# Nanobody design against a glycosyl transferase family 28 C-terminal domain-containing protein

The target is a glycosyl transferase family 28 C-terminal domain-containing protein from the Terrabacteria group.

Target sequence: MILVLLGTQNNSFHRLLEEVEKNIKNKTIQEEVIVQAGYTKFESKNMKIIDLMSKEELAEYQDKASLIITHGGVGSIISSIEKGKKVIAVPRKHEYGEHVNNHQIQIIKDFTDKGYIIGIENVEDLHDAIIKSKTFEPIKYQPNNSKMLKIIENFIENI

Starting nanobody, numbered sequentially along the chain: QVQLQESGGGLVQAGGSLRLSCAVSGSTFSSYIIDWYRQAPGKQRELVASLLFGVVTRYADSVKGRFTITRDNAKNTVYLQMNSLKPEDTAVYYCHALEFDDYTDLPKGDYWGQGTQVTVSS

The predicted pose of the binder on its target:
């Protein structure tokens, strides 16, 4: 199954769910889709929309997922990588009222450049990212990896 | 809210070992920086070791190679293994958690344990 993580932020990320819906309808996605929607309101017969998940429920869905599509939250990305999952990350953007700033763009770039995830900047690129994920070989998470250290140091220095 | 409960302090002879535990209630480590601090009498509190988002560890120079921070996800617990202890390691050791908001990527709160005494005799 494919897991979509929007987090629990008050601001809507409706744009991402619209793009996921398009990829279900055009058969790019043929697996069951489960969504942690948080406060994002979206109606679909093609996805299972769950507003809030417990941390235990989230961990169970992450364990079952074949692919995780997530917003650019550091916690969502790290928890998915730690479980060895393939991750596509899509930034919430200030211009769409989705985030207080554009920091998710840099977070996603840092993880992408180190080979941990497939980062896209524009939701319209989701189709190609899903196709790429089928052959993508992420760098395996290792404790105290120097690449992960640099990502986390950059995140801390820029908050 | 997050609650921190430390244990494992005590009296040990120089060259000995102790393992401190910090139970972190109600959360996963991917949203936190978990730290161990220590404070000797008359000194400022100093950072000893950090576990960053469950995946990266950092150590003060004074403890590198002797102390190891680890975690147990099933028990939601962070450990500080302290080997080759010296009298200079005598202090109250505190567990600290800095919680991050996954939307703003900013700290939204920090939490301290009550501390556990470590005494290293010569």
């Amino acid at each position: 199954m494919i897991l979509v993580l929007l987090g629990t932020q008050n601001n809507s990320f409706h744009r991402l769910l619209e793009e996921v819906e398009k990829n279900i309808k055009n058969k790019t996605i043929q697996e069951e889709v489960i969504v942690q929607a948080g406060y994002t309101k979206f109606e679909s017969k093609n996805m299972k929309i769950i507003d809030l998940m417990s941390k235990e429920e989230l961990a169970e869905y992450q364990d079952k997922a074949s692919l995780i599509i997530t917003h650019g939250g550091v916690g969502s990305i790290i928890s998915s990588i730690e479980k060895g999952k393939k991750v596509i990350a899509v930034p919430r953007k200030h211009e769409y009222g989705e985030h207080v700033n554009n920091h998710q763009i840099q977070i996603i770039k840092d993880f992408t450049d180190k080979g941990y995830i497939i980062g896209i900047e524009n939701v319209e690129d989701l189709h190609d990212a899903i196709i790429k994920s089928k052959t993508f070989e992420p760098i395996k998470y290792q404790p105290n990896n120097s690449k992960m250290l640099k990502i986390i140091e950059n995140f801390i220095e820029n908050i | 809210q997050v609650q921190l409960q430390e244990s494992g302090g005590g009296l040990v002879q120089a060259g000995g070992s102790l393992r401190l535990s910090c139970a972190v209630s109600g959360s996963t480590f991917s949203s936190y920086i978990i730290d161990w601090y220590r404070q000797a009498p008359g000194k400022q509190r100093e950072l000893v070791a950090s576990l960053l988002f469950g995946v990266v560890t950092r150590y003060a120079d004074s403890v590198k190679g002797r102390f190891t921070i680890t975690r147990d996800n099933a028990k939601n617990t962070v450990y500080l293994q302290m080997n080759s202890l010296k009298p200079e390691d005598t202090a109250v050791y505190y567990c600290h958690a800095l919680e991050f908001d996954d939307y703003t990527d900013l700290p939204k709160g920090d939490y301290w344990g009550q501390g556990t005494q470590v005494t290293v005799s010569s």

All structures and outcomes here are computed rather than measured, so real binding may differ.

## Hydrophobic contacts of CDR2 and CDR3

Taken as a pair, F53Y and T104I are predicted to disfavor binding, so the starting design remains the reference, the best design so far. Binder Phe53 in CDR2 sits against target Ile78, Ile152 and Phe155, while Thr104 in CDR3 only grazes target His99 and Val100. The variant cannot be placed reliably on the target. Burying a tyrosine hydroxyl among nonpolar side chains may be costly, but this step does not separate the two mutations.

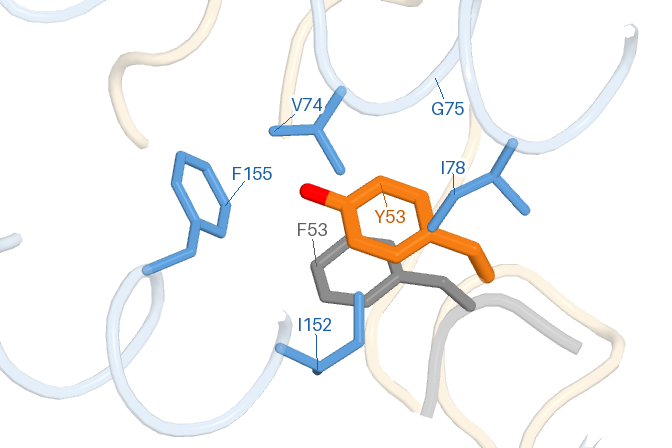
F53Y, with the old side chain in gray, the new one in orange, and target residues including Ile78, Ile152 and Phe155 in blue. Only one of the repeated predictions is pictured each time, with dashes for its possible hydrogen bonds; the text follows the consensus of the predictions, so the two can differ.

L106P with P107T is likely, relative to the reference, to be detrimental to predicted binding. Binder Leu106 and Pro107 both rest on target Ile159, and the variant has no dependable pose. Moving the proline one place earlier may reshape CDR3, besides removing the leucine's hydrophobic surface.

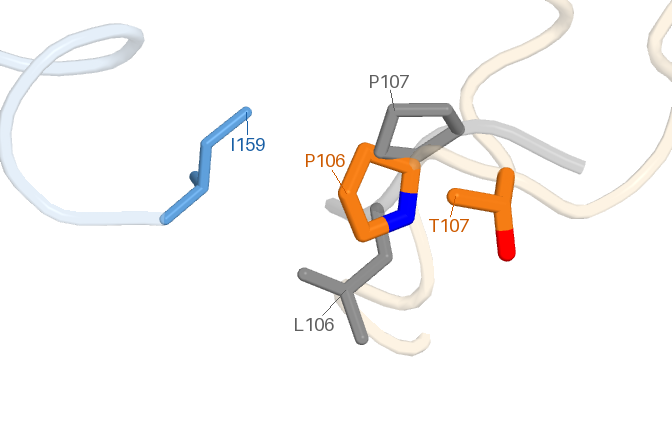
L106P and P107T beside target Ile159.

## CDR1 and the CDR2 edge

Grafting S30N and T57L onto the reference loosens its modelled grip on the target. Binder Ser30 in CDR1 touches target Ser79, and Thr57 in CDR2 hydrogen bonds to target Asn144 through both backbone and side chain. Leucine cannot supply the side-chain bond, which may contribute, although the new contacts are unresolved.

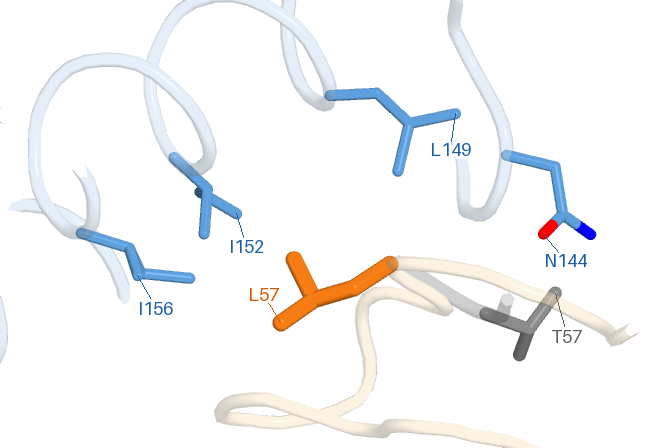
T57L with target Asn144, Leu149, Ile152 and Ile156.

Together, S27D and V55E appear to disfavor binding in the prediction. Binder Ser27 only brushes target Lys55, whereas Val55 nestles among target Ile78, Tyr141 and Met148 and shares a backbone hydrogen bond with target Asn144. No clear pose emerges for the variant. A carboxylate is expensive to strip of water, so glutamate plausibly suits this largely nonpolar patch less well than valine.

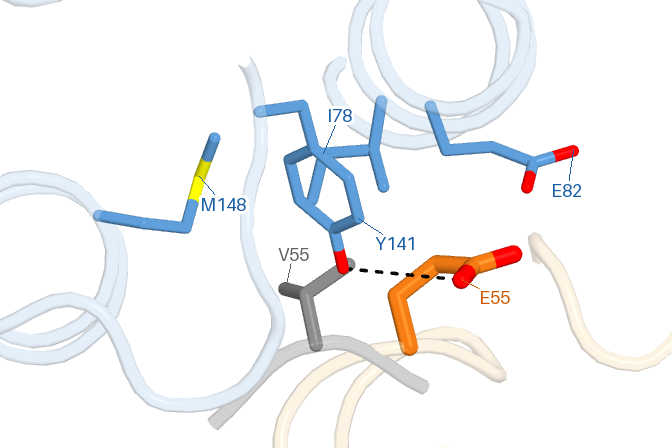
V55E with target Ile78, Glu82, Tyr141 and Met148.

V55W with Y103S is expected to be detrimental to binding relative to the reference. Tryptophan puts a large ring where the compact binder Val55 fits. In CDR3, serine removes the ring that Tyr103 lays on target Gln9, next to its backbone hydrogen bond with target His99. With the variant's placement uncertain, crowding and lost contact are both possible explanations.

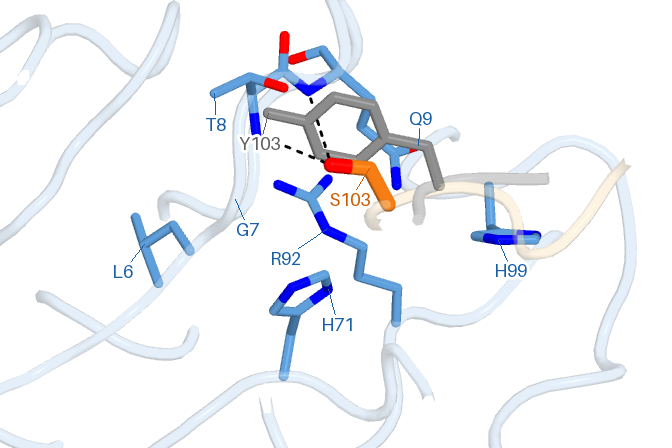
Y103S with target residues including Thr8, Gln9, His71 and His99.

Adding G26W and V56W to the reference is predicted to loosen its grip. Binder Gly26 lies at the fringe near target Lys55, and Val56 leans on Met148 and Leu149 of a target helix. The variant has no trustworthy pose. Tryptophan may be too bulky against that helix, or CDR1 may need the backbone freedom of glycine.

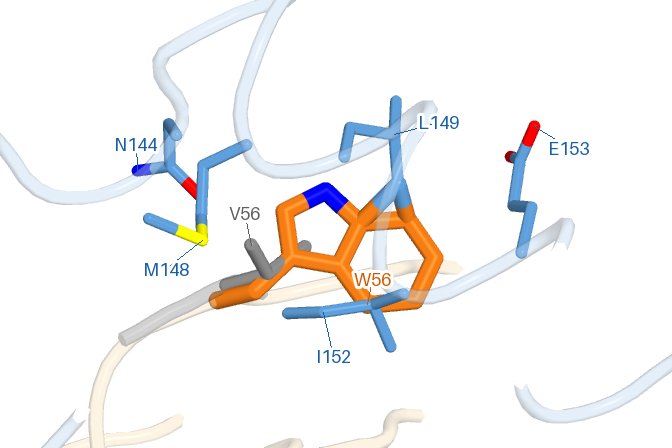
V56W with target residues including Met148, Leu149 and Ile152.

## CDR3 and its neighboring loops

In combination, F100W and Y103H are computed to disfavor binding. Binder Phe100 covers target Phe155 and Ile159, and Tyr103 meets target Gln9 and His99. Both replacements remain aromatic but change ring size and polarity. The resulting complex is too uncertain to show which change matters.

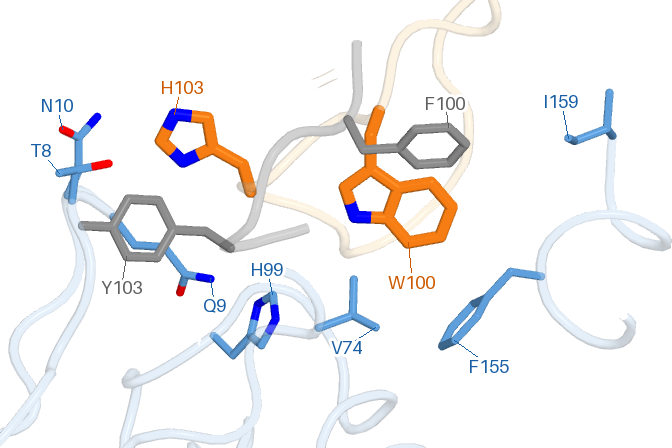
F100W and Y103H with target residues including Gln9, His99, Phe155 and Ile159.

Relative to the reference, I33V with D102S is likely detrimental to modelled binding. Binder Ile33 in CDR1 just reaches target Ile156, and Asp102 in CDR3 skims target Gly7, Thr8, His71, Gly73 and Gln104. Both side chains become shorter, and a negative charge disappears. Such light contacts do not explain why the variant lacks a settled pose.

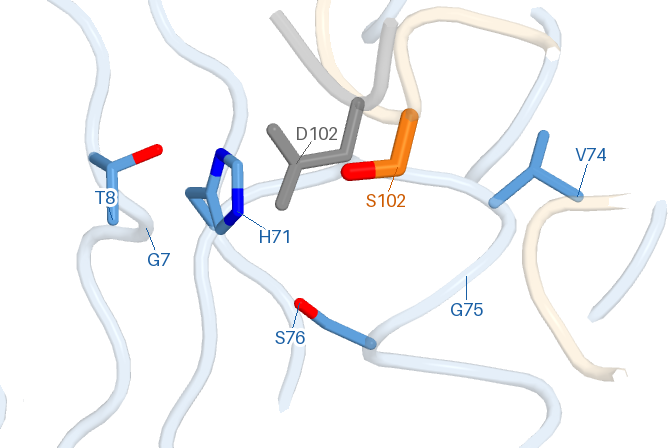
D102S laid onto the reference pose, with target residues including Gly7, Thr8, His71 and Ser76.

Introducing T28A and V55N weakens the reference's predicted hold on the target. Binder Thr28 in CDR1 rests against target Lys55, and alanine offers less surface there. Asparagine brings a polar amide to the patch that Val55 occupies, and the variant's position is unresolved. Glutamate, tryptophan and asparagine have all fared worse at binder position 55, which suggests a preference for a small hydrophobic residue, though each comes with a second mutation.

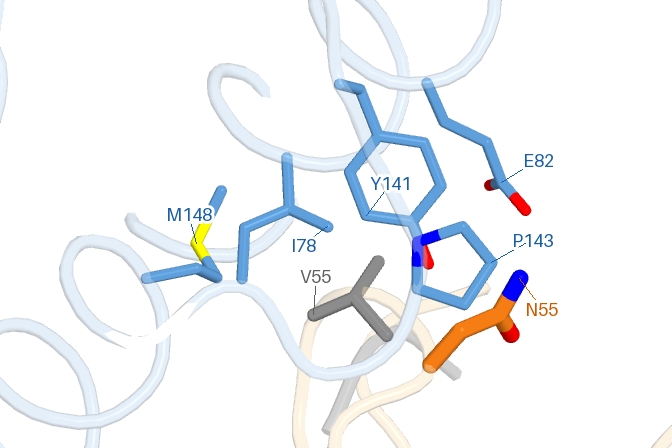
V55N laid onto the reference pose, with target residues including Ile78, Tyr141 and Met148.

Taken together, R58V and D105A are predicted to disfavor binding. Binder Arg58 in CDR2 makes only glancing contact with target Leu149 and Glu153, while Asp105 in CDR3 lies against target Ile107 and Phe155. No reliable new contacts can be read. Losing the positive charge near target Glu153 could matter, as could trimming the aspartate.

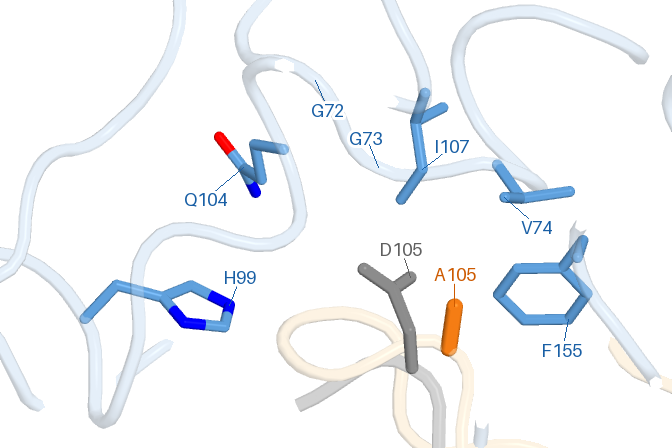
D105A laid onto the reference pose, with target residues including His99, Ile107 and Phe155.

## The patch around target Ile78 and Ile152

L52A with F53D is expected to harm binding relative to the reference. Binder Leu52 and Phe53 jointly cover target Ile152, and the ring extends to target Ile78 and Phe155. The variant finds no convincing pose, probably because it removes much of this hydrophobic surface and puts a charge in its place.

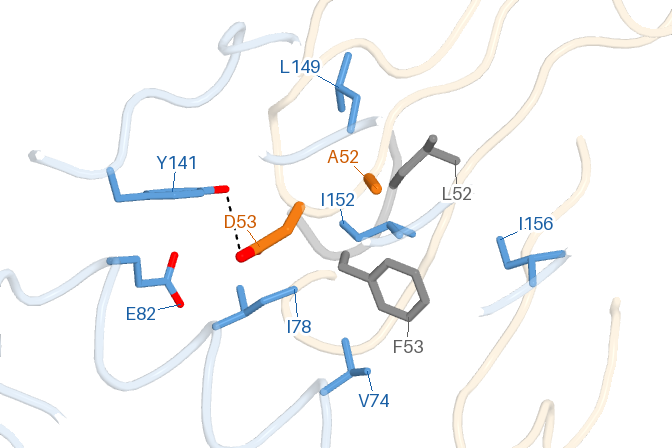
L52A and F53D with target residues including Val74, Ile78, Ile152 and Ile156.

Grafting F53Y and D102Y onto the reference loosens its computed grip and leaves the pose undefined. Binder position 53 again gains a hydroxyl in nonpolar surroundings, while position 102 trades a small acid for a large ring near the target's glycine-rich stretch. Both pairs containing F53Y fare worse, which hints that plain phenylalanine is preferred without isolating the effect.

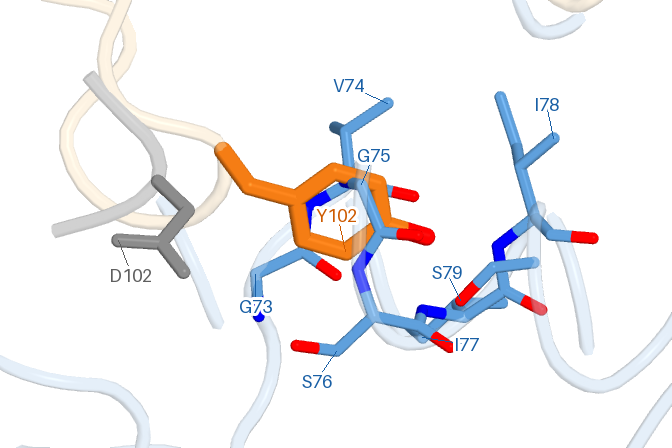
D102Y laid onto the reference pose, with target residues Gly73 through Ser79.

## The target loops around Gln9 and Tyr141

As a pair, T57P and Y103D appear to favor binding strongly in the prediction, and the variant replaces the starting design as the reference. Binder Pro57 gives up threonine's hydrogen bonds to target Asn144 and only brushes target Tyr141, Pro143 and Leu149. Binder Asp103 keeps tyrosine's contact with target Gln9 and its backbone bond to His99, and adds a hydrogen bond to the backbone of target Asn10. A short carboxylate is a good acceptor for backbone amides, which may explain its fit here.

The whole pose also shifts. Binder Val55 loses target Met148 and the backbone bond to Asn144 but gains target Glu82. Binder Val56 reaches target Tyr141, and binder Asn73 forms a backbone hydrogen bond with target Lys55. Proline may stiffen CDR2 in a useful shape, but the gain cannot be assigned to either mutation alone.

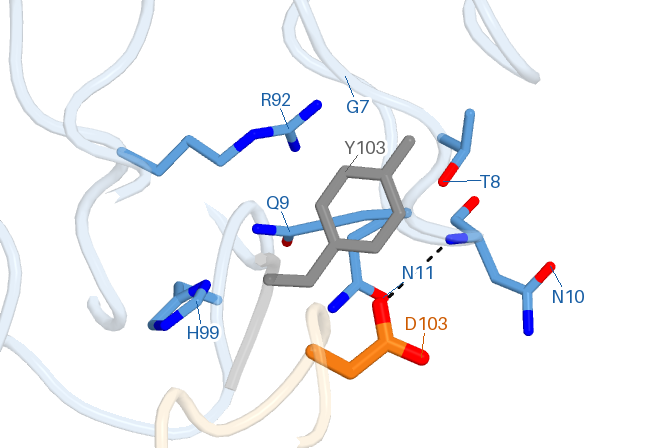
Y103D with target residues including Gln9, Asn10, Arg92 and His99.

R58S with D105E is likely to be severely detrimental to predicted binding relative to the new reference. In that reference, binder Arg58 lies along target Leu149 and forms a salt bridge with Glu153, while binder Asp105 hydrogen bonds to target His99 and touches Phe155. The variant has no credible pose. Serine cannot keep the salt bridge, and glutamate's extra methylene may push its carboxylate out of position.

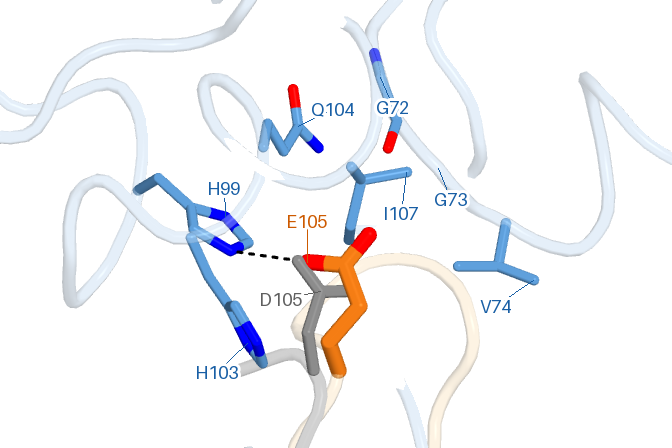
D105E with target residues including Val74, His99, Gln104 and Ile107.

## The CDR1 rim and the far end of CDR3

Grafting S30Y and T104N onto the reference improves its predicted grip, and both are carried forward with T57P and Y103D. Binder Ser30 hardly reaches target Gly75, whereas Tyr30 lies on target Ser79 and hydrogen bonds to Glu82. The longer side chain seems to span a gap that serine cannot. Binder Thr104 contacts target Val100 and makes a backbone bond to Asn101, while its replacement, Asn104, rests on target Gln9 and hydrogen bonds to it.

Nearby, binder Asp103 gains contact with target Gly7 and His71 but loses its bond to Asn10, so that bond appears dispensable. The backbone bonds from binder Asn73 to target Lys55 and from binder Asp102 to target Gln9 also go. Either mutation, or both, could account for the net gain.

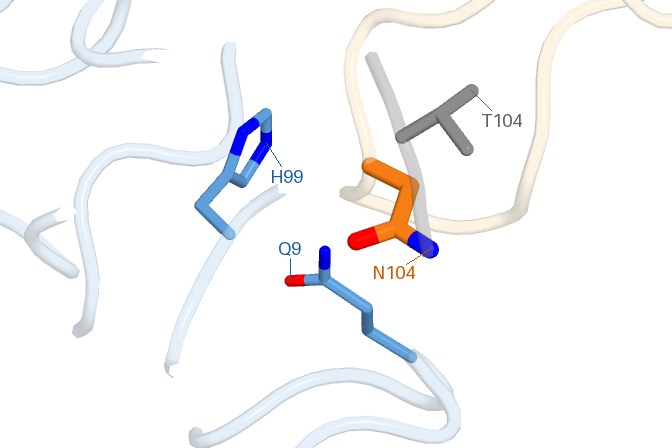
T104N with target Gln9 and His99, the previous binder laid onto the new pose.

Taken together, S27T and P107L are modelled to disfavor binding, and the reference stays. Binder Thr27 grazes target Lys55, where serine has no lasting contact. Binder Pro107 rests on target Ile159, but Leu107 holds no steady contact at all. That loss, perhaps with a more flexible CDR3, may outweigh a new contact between binder Pro57 and target Pro143.

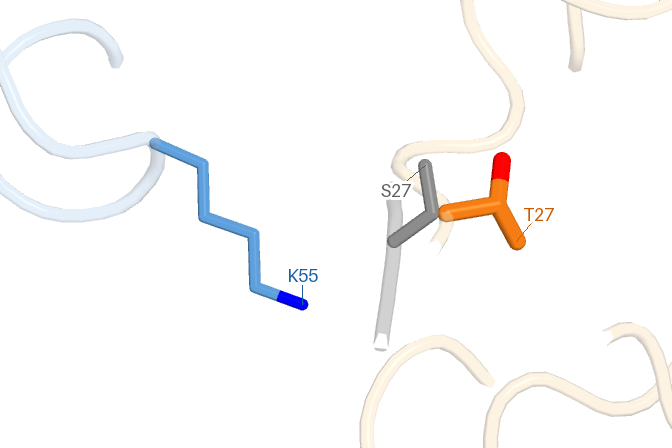
S27T beside target Lys55.

S27R with D105E is expected to be strongly detrimental to binding relative to the reference. Binder Ser27 has no stable partner, Asp105 lies against target Phe155, and the variant cannot be positioned with confidence. Both pairs containing D105E fall sharply, which suggests that side-chain length matters at position 105, although arginine may carry its own cost near target Lys55.

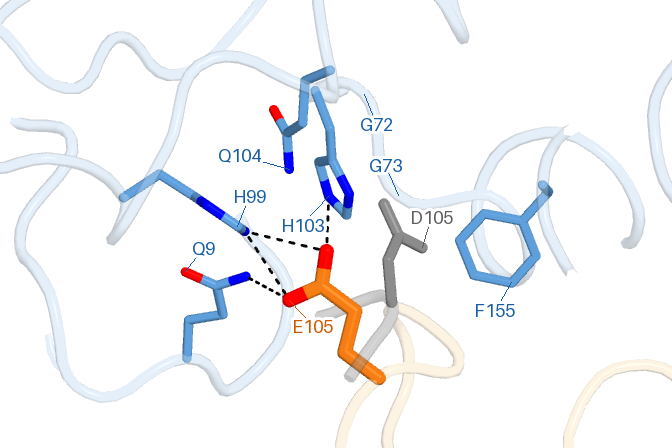
D105E with target residues including Gln9, His99, Gln104 and Phe155.

## The whole interface

The best design carries S30Y, T57P, Y103D and T104N. Its predicted binding is far better than that of the starting nanobody, though the modelled interface is only moderately confident.

Final sequence: QVQLQESGGGLVQAGGSLRLSCAVSGSTFYSYIIDWYRQAPGKQRELVASLLFGVVPRYADSVKGRFTITRDNAKNTVYLQMNSLKPEDTAVYYCHALEFDDDNDLPKGDYWGQGTQVTVSS

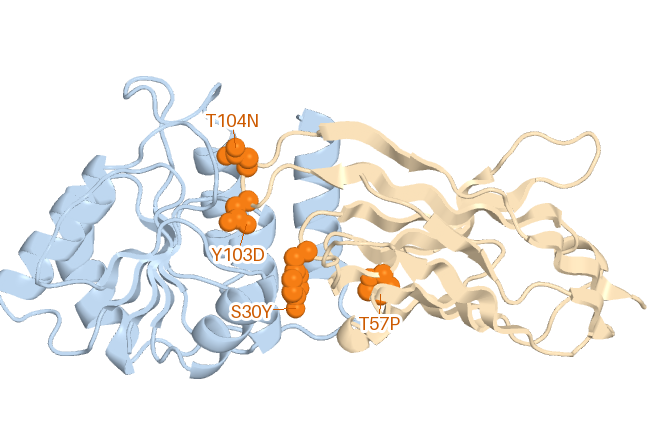
The final complex, with the target in pale blue, the binder in pale orange and the side chains that differ from the start as orange spheres.

The predictions favor a hydrophobic center built on CDR2. Binder Leu52, Phe53, Val55 and Val56 together cover target Val74, Ile78, Tyr141, Met148, Leu149, Ile152 and Phe155, with a nonpolar ring at 53 and compact side chains at 55 and 56. Binder Ile33 extends this surface to target Ile156, and binder Phe100 and Pro107 extend it to target Ile159.

Around that center, they favor polar side chains of suitable reach. Binder Tyr30 and framework Arg71 engage target Glu82, and binder Arg58, next to Pro57, pairs with target Glu153. CDR3 does best with short acids and an amide: Asp102 at target Thr8, Asp103 hydrogen bonded to target Ser76, Asn104 at target Gln9 and Asp105 against target Phe155.

The predictions argue against adding polarity or bulk to the CDR2 center, removing binder Arg58, lengthening Asp105 or replacing Pro107. Because every mutation comes with a partner and most rejected variants have no reliable pose, these preferences for single positions remain inferences.